User: The target is a YcfA family protein: MVTRDFSGYDVMKVLVNKGNFERTRVRGDHVRLEWVHPDGSDVETRHVTVPLHDRVRVGTLRQIAENAGAKEFDAFCRWVDRNR

The starting nanobody is: EVQLVESGGGVVQPGGSLRLSCAASGFTISYASMYWYRQAAGIERELIAAIFSDGDTNYVDSVKGRFTISRDNSENTMYLQMNSLRAEDTGLYYCARDRNYLPFNPYREDDVDSWGQGTLVTVSS

Structure prediction before any mutation:
């Protein structure tokens, strides 16, 4: 069974520290992250907004995973879990 | 333009060592998932080692403990250190880049989007 129980801080830290995302902006309790394709920003960029809540709701976590480029939600959750 | 250029192949006796290099240009190697493949004569190309964009590595059983994949981000270069070489390691060695650049996606063998030309390793007495 894969956990889906993460804080927004955990998700943000793993994306930054292990996913090569960068923080670009913080507004209130939300952080915006950017990922740039290795071939350059004109090929592809991705943007993810992460709410820095104590527990991110599963629907929001699915949206975060999708916006980060995850093909499989459970694989994304396993990755976050093992790297938090 | 993306380019991958392998070097370091050669002839070596069984038990010997070689270090292969894969120089990358046109992209930042540390953001990509990178692979070493090898191809013996008459056999399909096989994945032998991976370094994922998050820095994790994986190896097929036949090379575990003998081969080490690594990268040097300041040189934009990936390496394969090959120790305790055997005759069965003879083949053409390719570096490859996975088009799936995100570490949380499962890799698939068909996802390679860039190949080097290969460097030949011959292990013989």

All structures and binding effects here are computational predictions, not measurements.

What does the binder replacement P103H, in CDR3, do?

Advisor: It underperforms the starting design in silico. P103 rests against the target's W79, whereas the histidine variant cannot be placed reliably. Proline probably both fits the indole ring and holds the loop in shape.

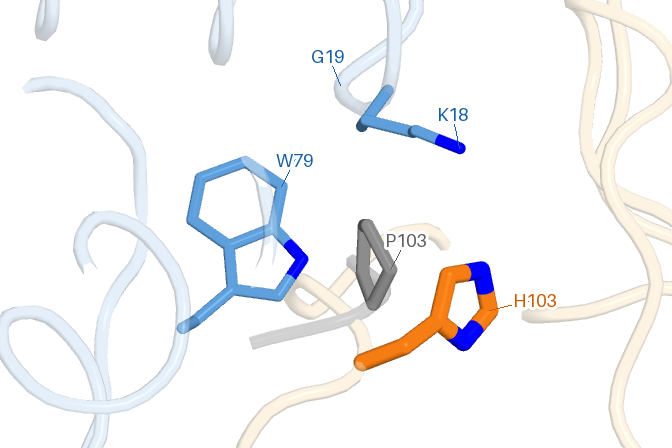
P103H near target K18, G19 and W79, with the old side chain gray, the new one orange and target residues blue. Here and below, any dashes link polar atoms that lie close in one sampled model; the description keeps to bonds found in a majority of the models.

User: What about S53N in CDR2?

Advisor: Predicted binding is about unchanged, so the start remains the running best. Either side chain only grazes target N20. Binder R99 gains a salt bridge to target D39, perhaps offsetting contacts lost elsewhere with target N20, W35 and W79.

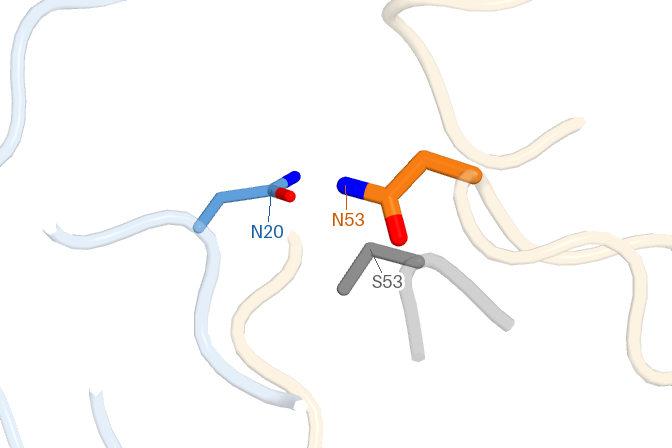
S53N beside target N20.

User: And a larger ring in CDR3, P103W?

Advisor: This is predicted to diminish binding. Proline's contact with target W79 again gives way to an uncertain pose, suggesting that aromatic surface cannot substitute for its compact, rigid ring.

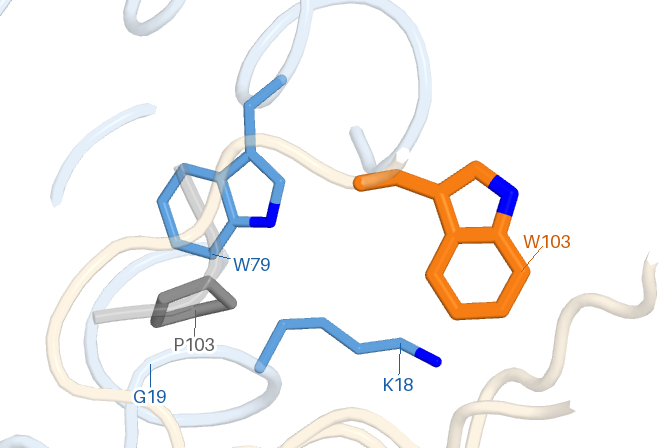
P103W laid onto the earlier pose, with target K18, G19 and W79.

User: How do Y31V in CDR1 and Y101I in CDR3 fare together?

Advisor: They roughly match the running best in silico and are not kept. V31 retains target N20 but loses P38, and binder D54 loses target K18. I101 covers target W35, H37 and P38 as tyrosine does, so that patch apparently accepts a nonaromatic partner.

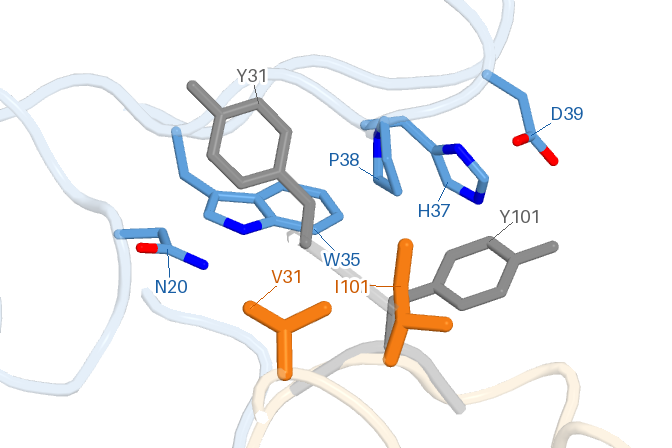
Y31V and Y101I with target N20, W35, H37, P38 and D39.

User: What happens with R108S in CDR3?

Advisor: It makes little predicted difference and is set aside. Neither residue steadily touches the target. Binder R99 gains a backbone hydrogen bond with target H37, while contacts with target N20, W35 and W79 drop away.

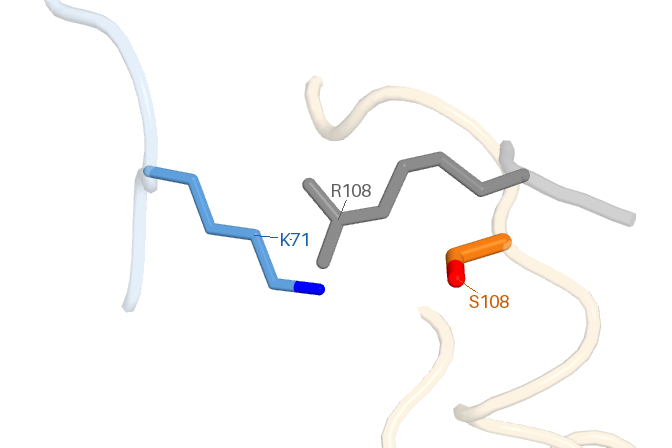
R108S near target K71.

User: And S33N in CDR1?

Advisor: It outperforms the start in silico and becomes the running best. Neither serine nor asparagine holds a lasting contact with the target, so the contacts leave this gain unexplained.

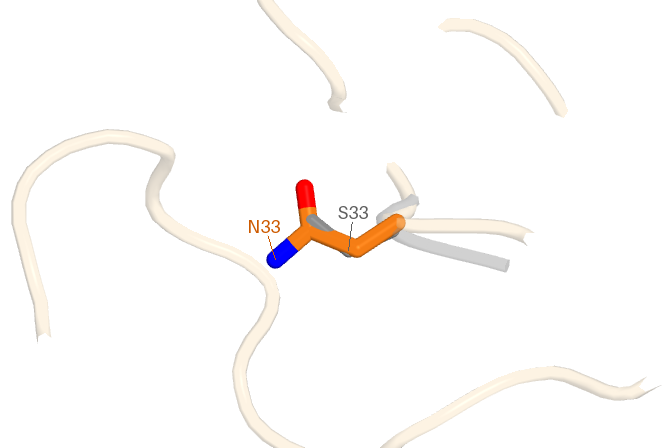
S33N, with no target residue close enough to draw.

User: What does the trial of Y101R in CDR3 show?

Advisor: It is predicted to diminish binding sharply. In the running best, Y101 lies against target W35, H37 and P38 and hydrogen-bonds to E44. The arginine variant has no dependable pose, leaving the cause unclear.

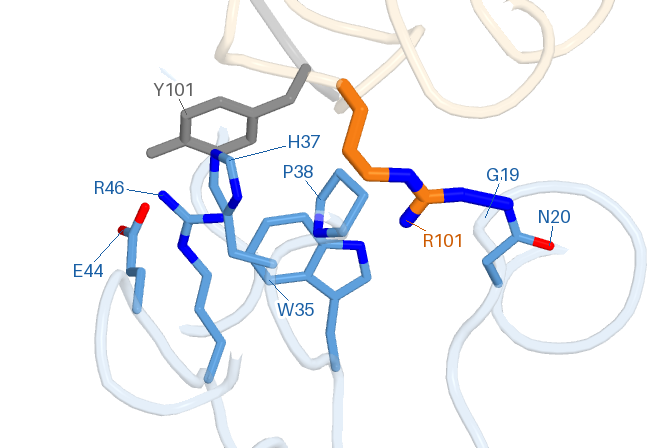
Y101R among target G19, N20, W35, H37, P38, E44 and R46.

User: How about F27W with T28V, both in CDR1?

Advisor: The pair underperforms in silico. F27 sits against target P38 and D39, whereas W27 merely brushes D39. T28's backbone hydrogen bond to the target's P38 backbone also disappears. The loop may shift, though either replacement could be responsible.

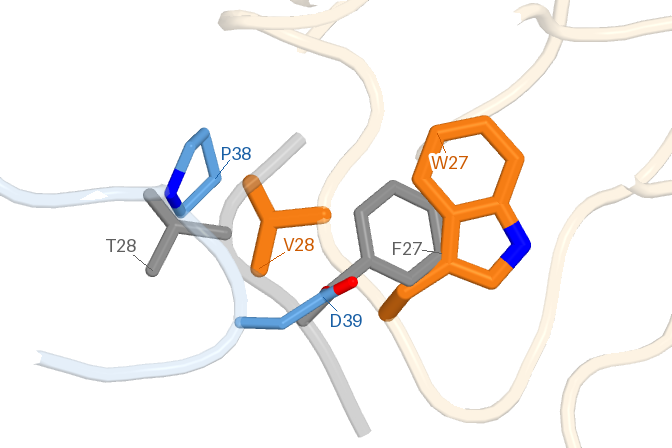
F27W and T28V beside target P38 and D39.

User: And R97Y with N105P in CDR3?

Advisor: That variant underperforms heavily in silico, and its placement is uncertain. In the running best, R97 forms a salt bridge with target D39, while N105 contacts target A70 and K71 and hydrogen-bonds to the backbone of G69 and K71. Tyrosine lacks the charge and proline cannot donate hydrogen bonds, so either could contribute.

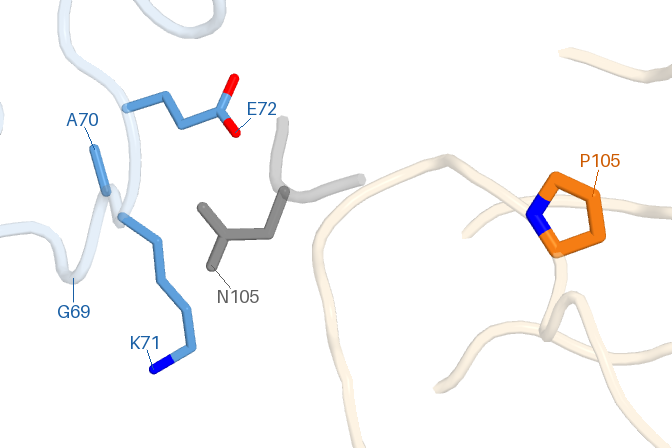
N105P laid onto the earlier pose, with target G69, A70, K71 and E72.

User: What about F52K in CDR2 together with Y101R?

Advisor: This is predicted to boost binding greatly, and both replacements join the running best. R101 keeps tyrosine's contacts with target W35, H37 and P38, loses the E44 hydrogen bond, and takes over the D39 salt bridge from binder R97. Binder F104 also gains target G69.

Arginine's long chain and charged tip plausibly suit rings bordered by an acid. Yet Y101R alone fares badly, so its effect appears to depend on position 52. Neither F52 nor K52 steadily touches the target, leaving that dependence unexplained.

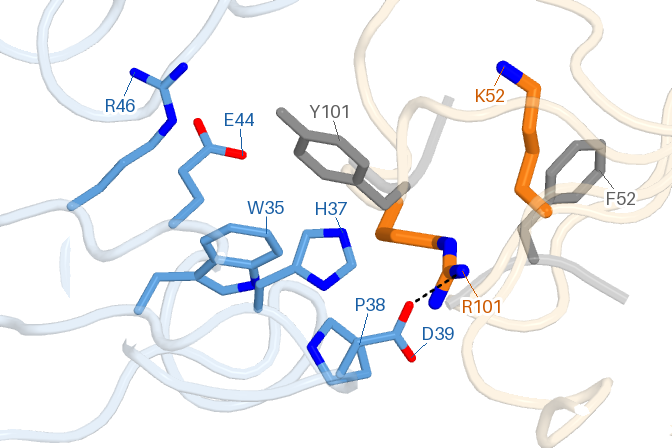
F52K and Y101R with target W35, H37, P38, D39, E44 and R46.

User: How does P106H in CDR3 do?

Advisor: It underperforms by a wide margin in silico. P106 nestles against target E72 and A75, while histidine only skims K71, E72, A75 and R78. Proline's close fit and backbone restraint may both matter at the start of this target helix.

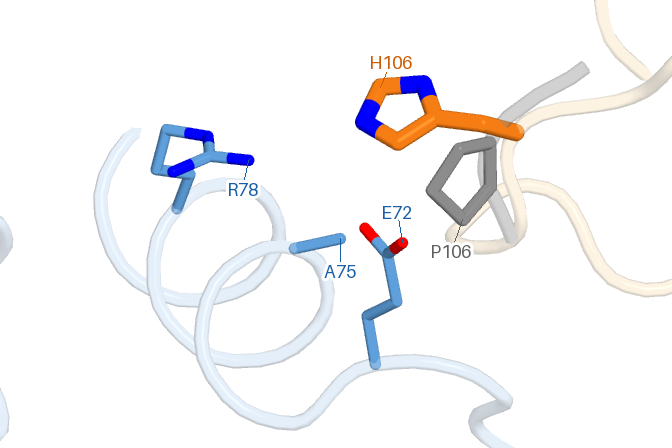
P106H near target E72, A75 and R78.

User: And Y107P next to it?

Advisor: The replacement is predicted to boost binding and is carried forward. Neither residue engages the target steadily, but binder L102 now reaches target F21, and binder P103 reaches target G19. Proline may help indirectly by settling CDR3 into a closer fit.

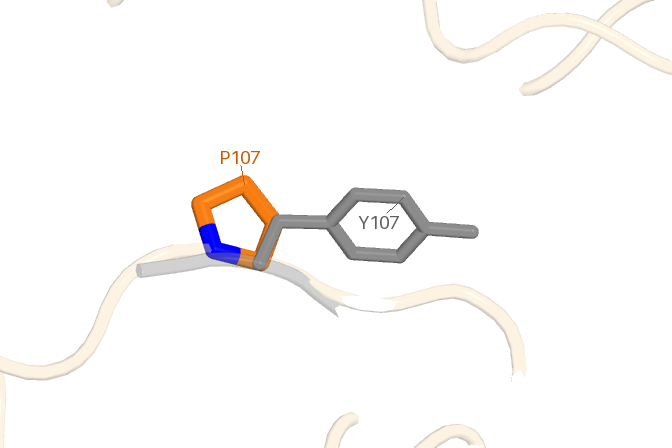
Y107P, with no target residue near enough to show.

User: What does F104W in CDR3 do?

Advisor: In silico, it underperforms the running best. F104 contacts target A68, G69, A70, F76 and W79; tryptophan adds L15 and F21 but gives up G69. Meanwhile, binder L102, P103 and N105 lose target F21, G19 and A70, respectively. The larger ring may reach further into this hydrophobic pocket at the cost of displacing its neighbors.

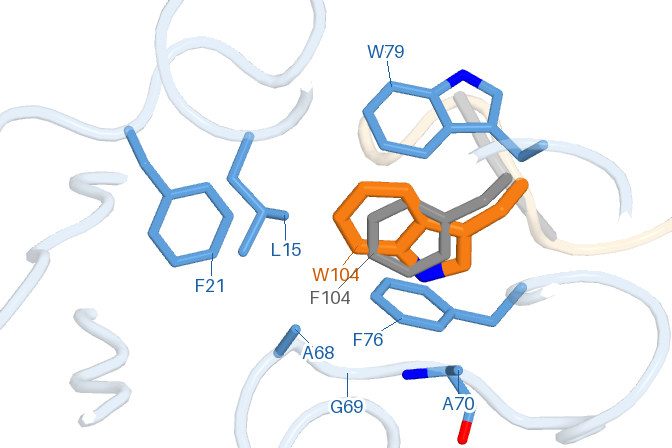
F104W among target L15, F21, A68, G69, A70, F76 and W79.

User: How about R101W with N105D in the same loop?

Advisor: Together they are predicted to diminish binding. W101 still covers target W35, H37 and P38 but cannot form the D39 salt bridge. D105 stays against target A70 and K71, but its backbone partners shift from G69 and K71 to K71 and E72, consistent with losing asparagine's donor group. Binder L102 also loses target G69. This trial cannot separate the two effects.

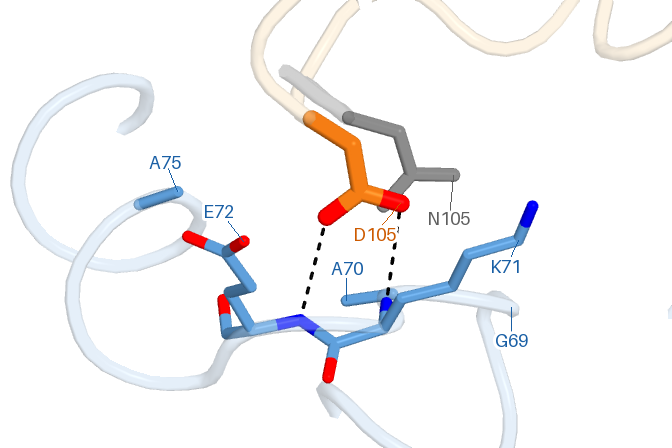
N105D with target G69, A70, K71, E72 and A75.

User: And K52M in CDR2 with R101Y in CDR3?

Advisor: This combination underperforms in silico. Methionine, like lysine, has no stable target contact. Y101 retains target W35, H37 and P38, but the D39 salt bridge returns to binder R97, and binder L102 loses target F21. That supports the K52 and R101 pairing without isolating either residue.

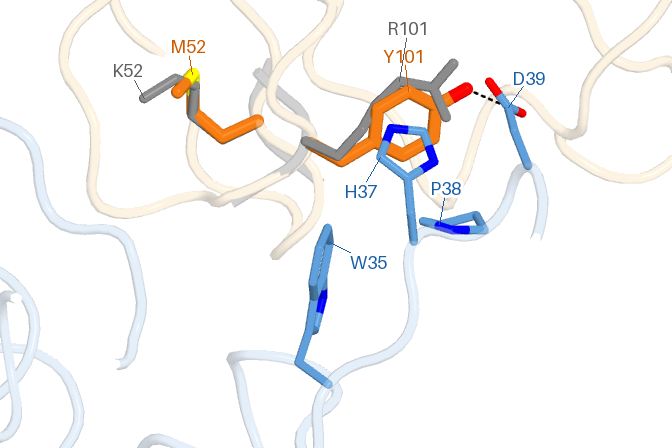
K52M and R101Y with target W35, H37, P38 and D39.

User: What about Y31F in CDR1?

Advisor: Predicted binding holds about level, and Y31 stays. Both rings lean on target P38, suggesting the hydroxyl is dispensable. Binder P103 loses target G19 without evident cost.

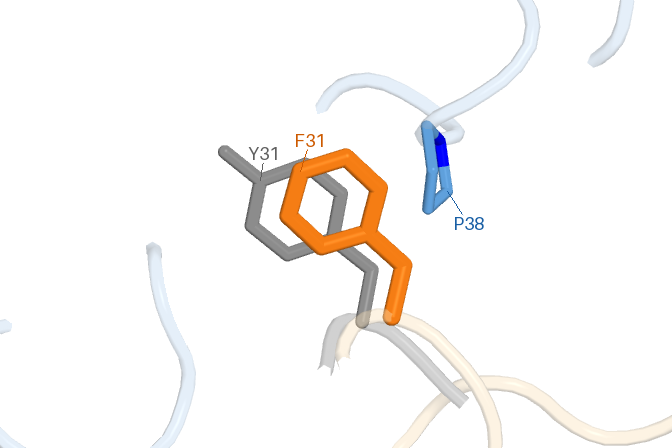
Y31F beside target P38.

User: Which design ranks highest overall?

Advisor: The one carrying S33N, F52K, Y101R and Y107P far outperforms the start in silico and has a confidently predicted interface.

Its sequence is: EVQLVESGGGVVQPGGSLRLSCAASGFTISYANMYWYRQAAGIERELIAAIKSDGDTNYVDSVKGRFTISRDNSENTMYLQMNSLRAEDTGLYYCARDRNRLPFNPPREDDVDSWGQGTLVTVSS

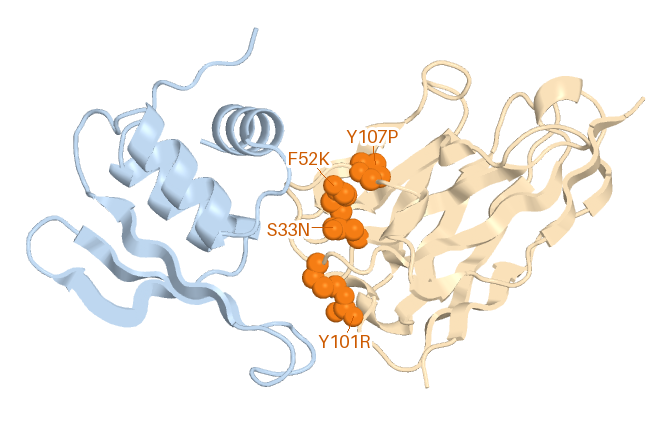
The final complex, with the target pale blue, the binder pale orange and side chains that differ from the start as orange spheres.

User: What does this target want from a binder?

Advisor: The predictions favor an interface carried by CDR3. Binder R101, when paired with K52, lies along target W35, H37 and P38 and offers D39 a positive charge. Hydrophobic L102 meets target F21 and W35, compact P103 meets W79, and F104 fits among A68, A70, F76 and W79. The neutral amide of N105 bonds to the target backbone at G69 and K71, and P106 fits against target E72 and A75.

Around this core, binder Y31 touches target P38, binder D54 meets target K18 and W79, and binder D56 forms a salt bridge with target R82. Binder N33 and P107 are favored without steady contacts of their own, while positions 31, 53 and 108 tolerate the replacements tried.

The predictions argue against bulky rings in place of P103 or P106, tryptophan at 104, and arginine at 101 alongside F52. They also disfavor the paired replacements involving F27 and T28 or N105, though individual blame there remains uncertain.